# Shaping a nanobody to a bacterial carrier domain

A serine at the start of a helix marks this site, in the motif where carrier domains typically bear their phosphopantetheine arm. The target is a bacterial carrier domain-containing protein, and the binder is a nanobody. Every structure and change in binding described here is computed, not measured.

Target sequence: MQNAETANSELFKDVVQLIVEAVNLRGVDASTLTPETSLREGGLELDSIDILEIVVTIEHRYGVKIANAEDGKKHFRNLGSIAEFVRQHRVQP

Starting nanobody: QVQLQQSGGGLVQAGGSLRLSCAASGRTSSISAVGWFRQAPGKEREFVGGIEMESGGTTYADSVRGRFTISRDDAKATVYLQMNSLKPEDTAVYYCATFEMDVDDDGIPVYVIWGQGTQVTVSS

Predicted starting complex, target first:
């Protein structure tokens, strides 16, 4: 691998694109979203149905599972934490 | 923990109707949303629709909008998927799912919990 930062950057973009497509975020340019972007208030402001759809989509696409409440809070705080969760736990490319 | 029990599937002719049920038991007070998903053989699982429990707001995939309706009975802790004007393309195993939210967080999901799945078959 050339650079861990480059690989993580590609994963982040893949995860963001998946999220944008999953909840049909029309008019949002995925390239403007950052690792600090929240799913909730102050960020994308998604509702609980959107969050459920995102979680289901991420778990299915990458073969990952939220194991407990602490992990859910840690990993689904923002786009960056979601991508890091996938990086650490994925069983599917 | 929360458990989801599904019922109501089966075989129906195109143009017909079915109602699926998703009954929750256990710690149901922590359920913030219920979603319906479906998966046909050899295809990816797809979102069908969902309901946010606090607001009662519903969302539907474009492919089912106008034909499917989600409702609930809070006394029975049950969410329904009413499927009308069914098409052969609606043939799939249907799953309900929910997540628990930590009561002291920002509504961030803790677990995804799945029902056991219900086969819906629409003959032409």
């Amino acid at each position: 691998m050339q650079n861990a930062e480059t690989a993580n950057s590609e994963l982040f973009k893949d995860v963001v694109q998946l999220i944008v497509e999953a909840v049909n975020l029309r008019g949002v340019d995925a390239s403007t979203l950052t690792p600090e972007t929240s799913l909730r208030e102050g960020g994308l402001e998604l509702d609980s149905i959107d969050i459920l759809e995102i979680v289901v989509t991420i778990e299915h696409r990458y073969g990952v599972k939220i194991a407990n409440a602490e992990d859910g809070k840690k990993h689904f705080r923002n786009l960056g934490s979601i991508a890091e969760f996938v990086r650490q736990h994925r069983v599917q490319p | 923990q929360v458990q989801l029990q599904q019922s109501g599937g089966g075989l129906v002719q195109a143009g017909g109707s079915l109602r699926l049920s998703c009954a929750a038991s256990g710690r149901t007070s922590s359920i913030s949303a219920v979603g319906w998903f479906r998966q046909a053989p050899g295809k990816e699982r797809e979102f069908v629709g969902g309901i946010e429990m606090e607001s009662g707001g519903t969302t539907y995939a474009d492919s089912v909008r106008g034909r499917f309706t989600i409702s609930r009975d809070d006394a029975k802790a049950t969410v329904y998927l009413q499927m009308n004007s069914l098409k052969p393309e609606d043939t799939a195993v249907y799953y309900c799912a929910t997540f628990e939210m930590d009561v002291d967080d920002d509504g961030i999901p803790v677990y995804v919990i799945w029902g056991q799945g219900t086969q819906v078959t629409v003959s032409s």

Numbering runs sequentially along each chain, without an antibody scheme. The serine is target Ser48, and its helix continues through Ile49, Ile51, Leu52, Val55 and Val56, with loops alongside. Each round mutates the nanobody and is compared with the template, the best design so far.

## Round 1: Glu52Tyr, Phe99Lys, Val110Ser

What happens when Glu52, close to the like charge of target Asp47, becomes tyrosine, while Phe99 and Val110 turn polar? Phe99 rests against target Ser48, Ile51 and Leu52, and Val110 only grazes a target loop.

Predicted affinity decreases. Tyr52 hydrogen-bonds to target Asp47 and Ser110 meets target Ala69, but Lys99 hardly reaches the helix. Lost hydrophobic contact may outweigh the relieved repulsion, though the three effects cannot be separated.

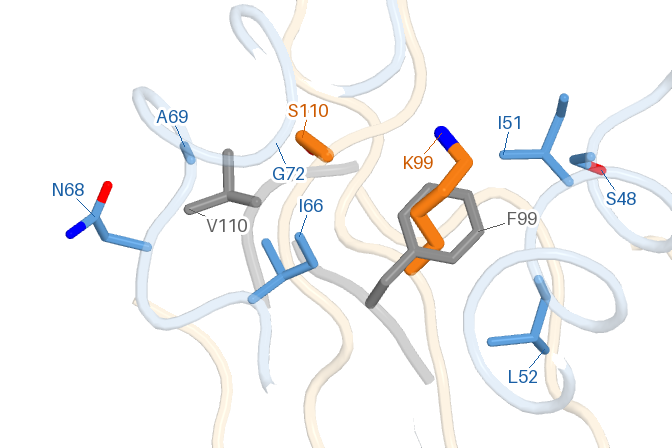
Val110Ser and Phe99Lys near target Ser48, Ile51, Leu52 and Ala69, with old side chains gray, new ones orange and target residues blue. Only one of the repeated predictions is pictured each time, with dashes for its possible hydrogen bonds; the text counts only contacts that most of the models share.

## Round 2: Phe99Ile

Can isoleucine replace the CDR3 ring that covers target Ser48, Ile51 and Leu52?

The mutant is predicted to bind more tightly and becomes the template. Ile99 keeps target Ile51 and Leu52 while releasing Ser48. A compact, branched side chain probably fits these aliphatic neighbours better than a broad ring.

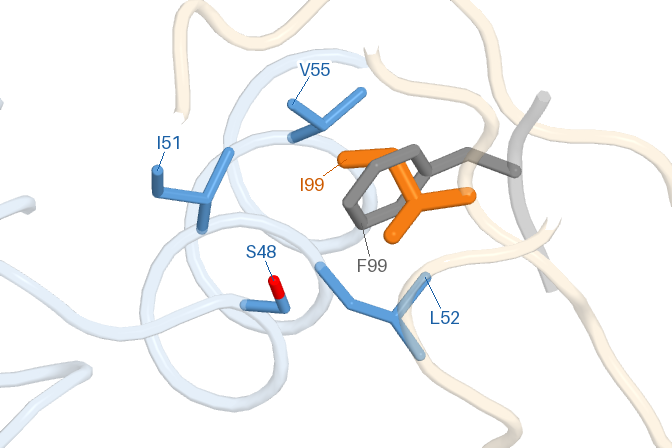
Phe99Ile beside target Ser48, Ile51, Leu52 and Val55.

## Round 3: Ala33Gly, Asp106Thr, Val112Ile

Ala33 touches target Ser48 and Ile49, Asp106 lies near target Glu41, and Val112 meets target Leu52 and Val55. What follows from trimming the first, neutralizing the second and lengthening the third?

Predicted affinity increases, and all three mutations enter the template. Gly33 makes little contact, but the backbone of binder Ser32 now hydrogen-bonds to target Ser48. Thr106 forms a backbone hydrogen bond to target Arg77, and Ile112 keeps valine's partners. Closer approach, less repulsion and fuller packing could each contribute.

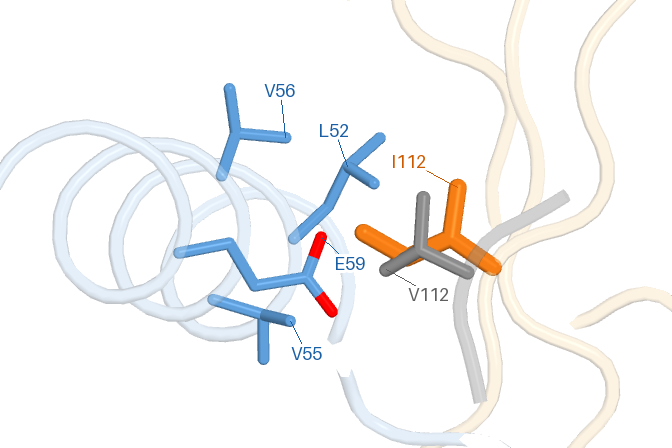
Val112Ile with target Leu52, Val55, Val56 and Glu59.

## Round 4: Met101Leu

Met101 only brushes target Arg40, Ser48 and Ile51. Does leucine change anything?

The mutation is predicted to be tolerated, with no clear gain, so methionine stays. Leu101 sits more firmly against those same residues, but binder Glu52 loses a hydrogen bond to target Ser48. The changes may cancel.

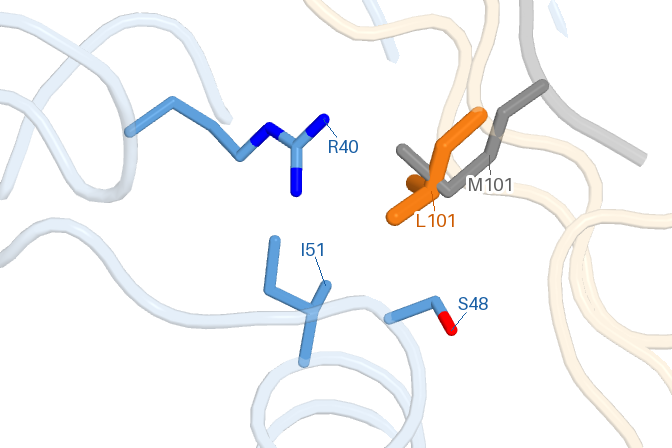
Met101Leu near target Arg40, Ser48 and Ile51.

## Round 5: Val110Gln

In the current template, Val110 lies against target Val55 and Phe76. How does a longer, polar side chain fare?

Predicted affinity is lower. Gln110 merely skims target Asn68, Ala69 and Gly72, and binder Ile108 loses its backbone hydrogen bond with target Lys73. An amide seems a poor substitute for valine against these nonpolar partners.

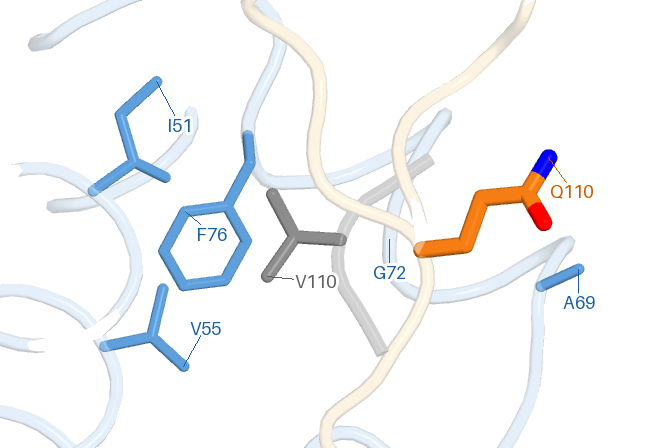
Val110Gln among target Ile51, Val55, Ala69, Gly72 and Phe76.

## Round 6: Ile99Lys

What does lysine do on its own at position 99, where isoleucine contacts target Ile51 and Leu52?

Predicted affinity decreases sharply. Lys99 reaches target Ser48 and Ile51 but gives up Leu52. Placing a charge against a hydrophobic patch is probably costly, which suggests that lysine also contributed to the loss in round 1.

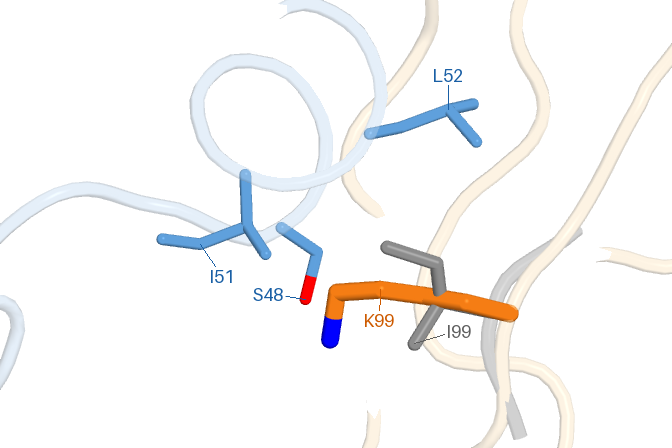
Ile99Lys beside target Ser48, Ile51 and Leu52.

## Round 7: Gly35Leu, Gly50Met, Ile108Trp

Gly35 and Gly50 both graze target Ile49, and Gly35 also Leu52. Ile108 touches target Arg40 and shares a backbone hydrogen bond with Lys73. What if all three grow?

The combination is predicted to be severely damaging. No reliable binding arrangement emerges, so new contacts cannot be assigned. Crowding is plausible, but no single mutation can be blamed.

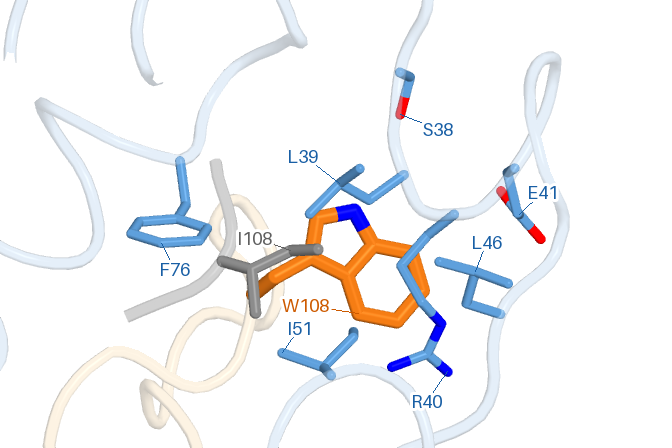
Ile108Trp, with the variant laid onto the earlier design's pose, near target Leu39, Arg40, Glu41, Ile51 and Phe76.

## Round 8: Gly50Pro

How does proline compare with Gly50, which makes only faint contact with target Ile49?

The variant is predicted to bind far more weakly. Pro50 does contact target Ile49, but binder Phe47 loses that partner and binder Glu52 loses its hydrogen bond to target Ser48. The ring may displace the helix or strain the nanobody's backbone.

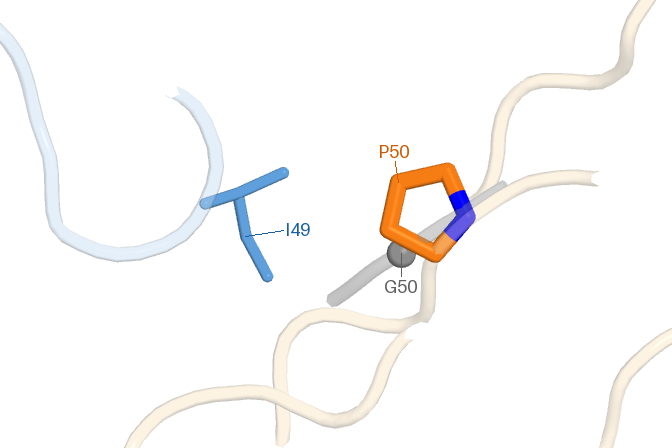
Gly50Pro next to target Ile49.

## Round 9: Gly35Phe

Gly35 sits just within reach of target Ile49 and Leu52. What would an aromatic ring do here?

Predicted affinity is much lower. Phe35 contacts target Ser48, Ile49 and Leu52, yet binder Ala97 loses target Leu52, and Ile108 loses its backbone bond with target Lys73. The space above glycine is probably room that the target helix needs.

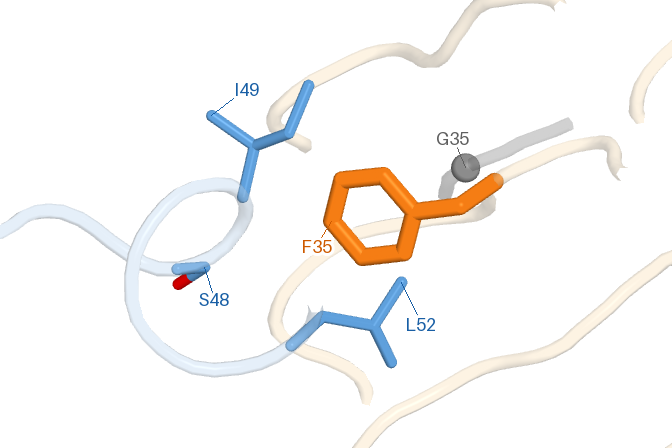
Gly35Phe with target Ser48, Ile49 and Leu52.

## Round 10: Ile99Phe, Thr106Asp, Val110Phe

Ile99 contacts target Ile51 and Leu52, Thr106 bonds to target Arg77, and Val110 meets target Val55 and Phe76. What comes of reverting the first two and making the third aromatic?

The result is far inferior by the score. Phe99 regains target Ser48, while Asp106 has no stable partner. Phe110 spreads across target Ile51, Val55, Gly72 and Phe76 and bonds to the Asn68 backbone. Round 2 suggests that Phe99 explains some of the loss, so Phe110's own effect is unclear.

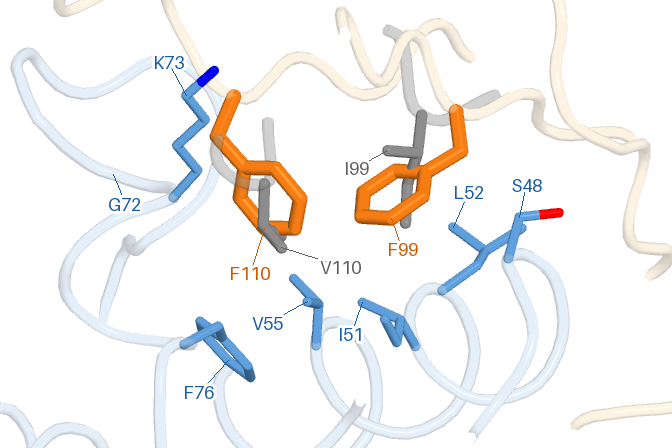
Val110Phe and Ile99Phe around target Ile51, Leu52, Val55 and Phe76.

## Round 11: Ser32Asp

The backbone of Ser32 in CDR1 hydrogen-bonds to target Ser48. Does its side chain matter?

Predicted affinity is essentially unchanged, and the template keeps serine. Asp32 makes the same bond, which plausibly survives because it uses the main chain.

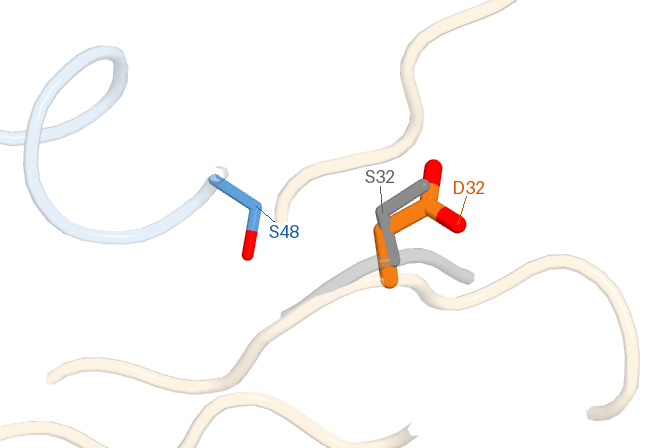
Ser32Asp beside target Ser48.

## Round 12: Gly50Trp

What about tryptophan in place of Gly50, at the edge of contact with target Ile49?

Predicted affinity falls steeply, and the complex has no dependable modelled arrangement. Together with the methionine and proline variants, this suggests that position 50 has little room for a side chain.

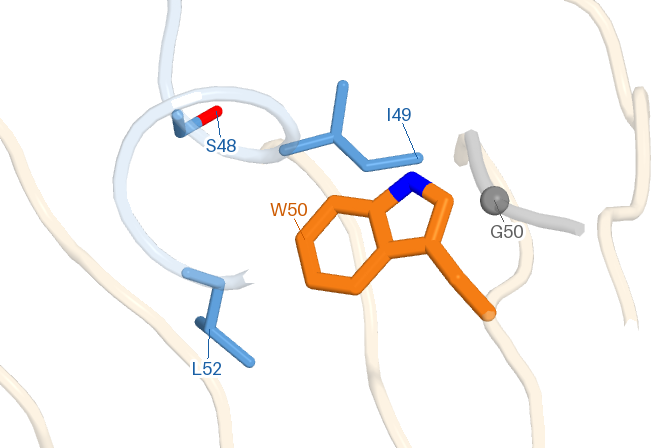
Gly50Trp near target Ser48, Ile49 and Leu52.

## Round 13: Gly33Ala, Val110Pro, Ile112Val

Gly33 skims target Ser48 and Ile49, Val110 touches target Val55 and Phe76, and Ile112 meets target Leu52 and Val55. How do two reversions combine with a proline?

The design is predicted to bind more weakly. Ala33 presses on target Ser48 and Ile49, and the hydrogen bonds from binder Ser32 and Glu52 to Ser48 disappear. Pro110 shifts to target Ile51, while Val112 keeps isoleucine's partners. Alanine may hold the helix away, but proline could equally be responsible for the loss.

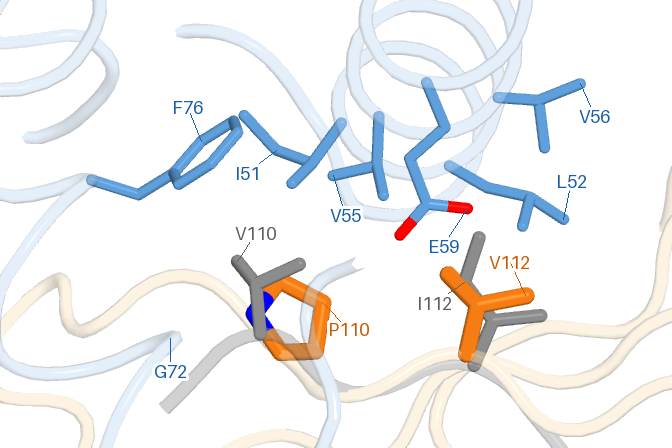
Val110Pro and Ile112Val with target Ile51, Leu52, Val55 and Phe76.

## Round 14: Val34Ala, Ile108Lys, Tyr111Pro

Val34 is marginally in touch with target Ile49, Ile108 contacts target Arg40 and the Lys73 backbone, and Tyr111 lies along target Ala67, Asn68 and Ala69. What do alanine, lysine and proline bring?

Predicted affinity is lower. Ala34 stays peripheral, and Pro111 adds target Ile66 to tyrosine's partners. Lys108 moves against target Lys73 and Arg77 without the backbone bond. Repulsion between positive charges is one possible cause.

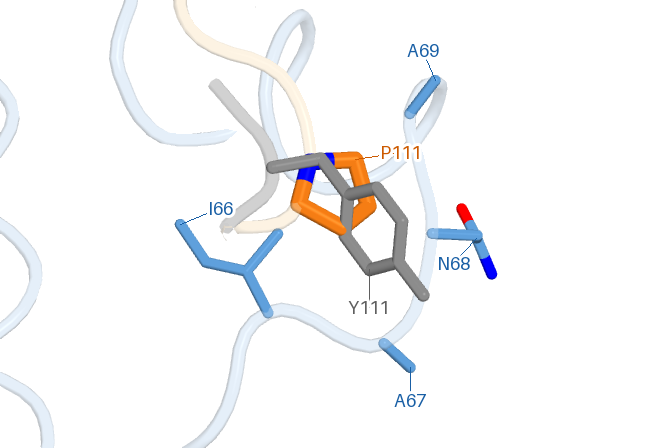
Tyr111Pro along target Ile66, Ala67, Asn68 and Ala69.

## Round 15: Pro109Ala

Pro109 rests against target Ala69 and Lys73. What happens to CDR3 without this ring?

The mutation is predicted to be advantageous and joins the template. Ala109 contacts target Gly72 and Lys74. Binder Ile108 trades its backbone bond with target Lys73 for contact with Phe76, and Val110 gains a backbone bond with target Asn68. Added flexibility probably lets CDR3 settle differently along the target loop.

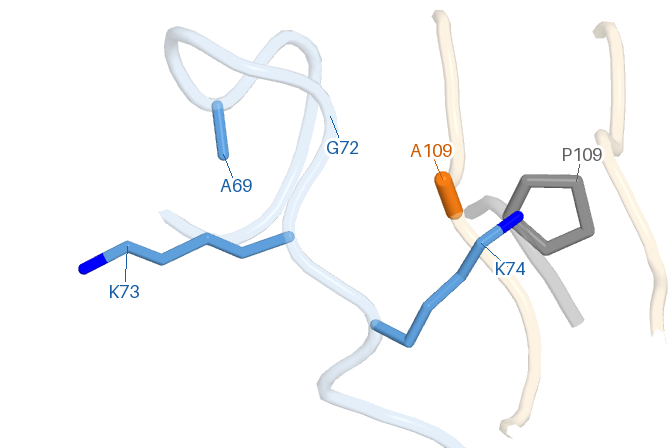
Pro109Ala near target Ala69, Gly72, Lys73 and Lys74.

## Round 16: Ile112Ser

Ile112 now contacts target Leu52, Val55 and Ala67, and its backbone hydrogen-bonds to Asn68. Can serine take its place?

Predicted affinity decreases greatly. Ser112 holds no lasting contact with the target. A small polar group presumably cannot replace a hydrophobic anchor between helix and loop.

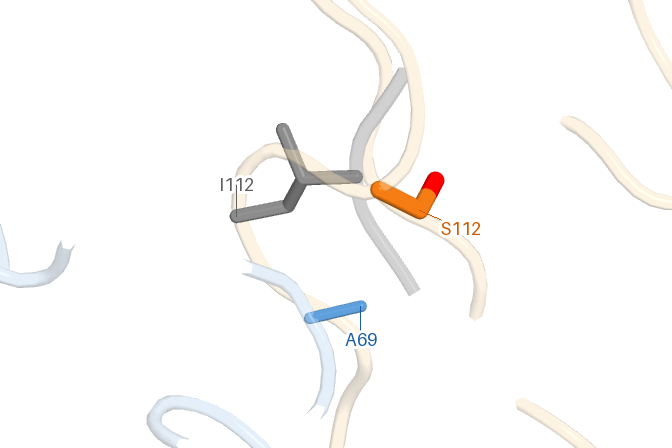
Ile112Ser near target Ala69, with the old binder laid onto the new pose.

## Round 17: Ile99Phe, Tyr111Glu, Ile112Leu

Ile99 covers target Ser48, Ile51 and Leu52, Tyr111 now just grazes target Asn68 and Gly72, and Ile112 spans target Leu52, Val55 and Ala67. What if both isoleucines change shape and the tyrosine becomes an acid?

The trio is predicted to be strongly damaging. Phe99 misses target Ile51, Leu112 misses target Val55, and Glu111 makes little contact. Poorer fit to the helix is a likely reason, although the mutations' shares are unknown.

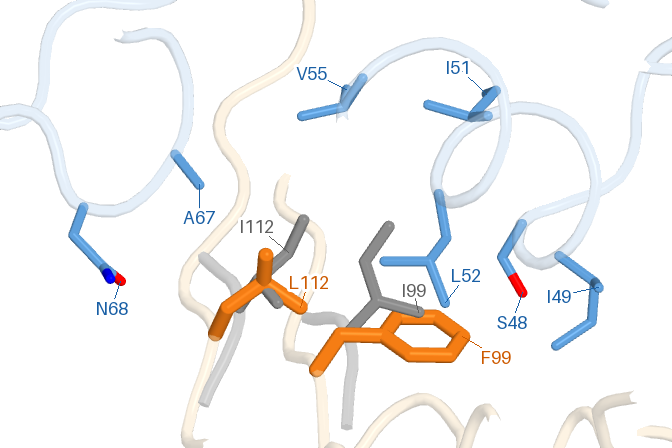
Ile112Leu and Ile99Phe with target Ile51, Leu52, Val55 and Ala67.

## Round 18: Gly107Trp

Gly107 passes lightly by target Lys74, Phe76 and Arg77. How does tryptophan behave there?

The variant is predicted to bind more weakly. Trp107 contacts target Lys73, but binder Ile108 loses a backbone hydrogen bond with target Phe76. Glycine may permit the loop shape that this bond requires.

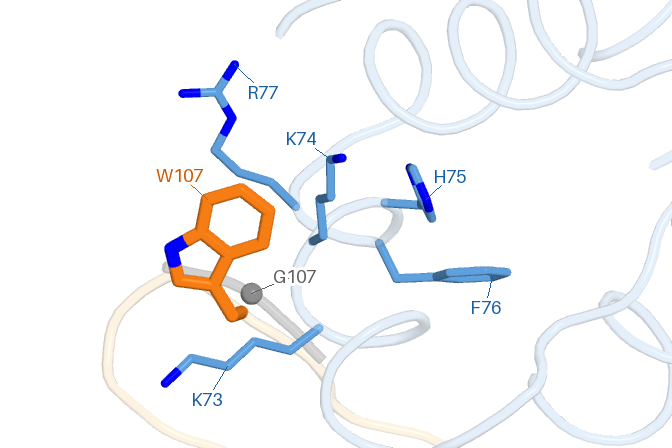
Gly107Trp beside target Lys73, Lys74, His75, Phe76 and Arg77.

## What this target wants

The best design is the round 15 template, carrying Ala33Gly, Phe99Ile, Asp106Thr, Pro109Ala and Val112Ile. Its modelled interface is confident, and its predicted affinity is far higher than the starting nanobody's.

Final nanobody: QVQLQQSGGGLVQAGGSLRLSCAASGRTSSISGVGWFRQAPGKEREFVGGIEMESGGTTYADSVRGRFTISRDDAKATVYLQMNSLKPEDTAVYYCATIEMDVDDTGIAVYIIWGQGTQVTVSS

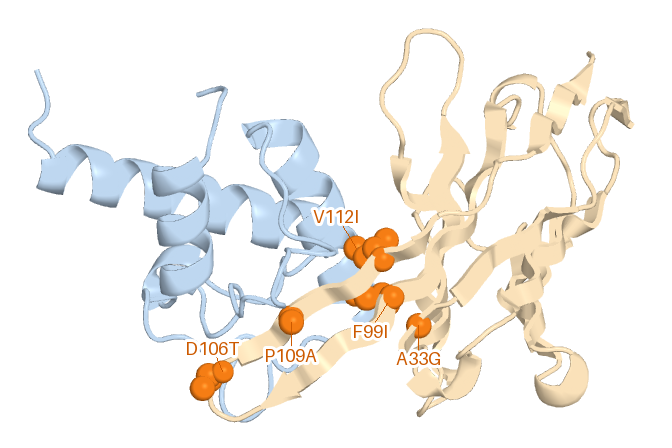
The whole final complex, with the target pale blue, the binder pale orange and side chains that differ from the start as orange spheres.

The predictions favor branched aliphatic side chains against target Ile51, Leu52 and Val55, supplied by binder Ile99, Val110 and Ile112. Framework Phe37, Phe47 and Trp114 cover more of the helix, including target Ile49 and Val56, though they are never varied. Glycines at binder positions 35 and 50 appear to leave the helix room, as Gly33 may also do.

Along the target loop, the predictions favor a pliable CDR3 with Gly107 and Ala109. Its backbone hydrogen-bonds to target Asn68, Lys74, Phe76 and Arg77, while binder Asp102 and Asp104 form salt bridges with target Lys74.

They disfavor polar or charged side chains at binder positions 99, 110 and 112, phenylalanine at 99, and bulk at 35, 50 or 107. A new contact can look attractive yet come with lower predicted affinity when neighbouring residues lose theirs.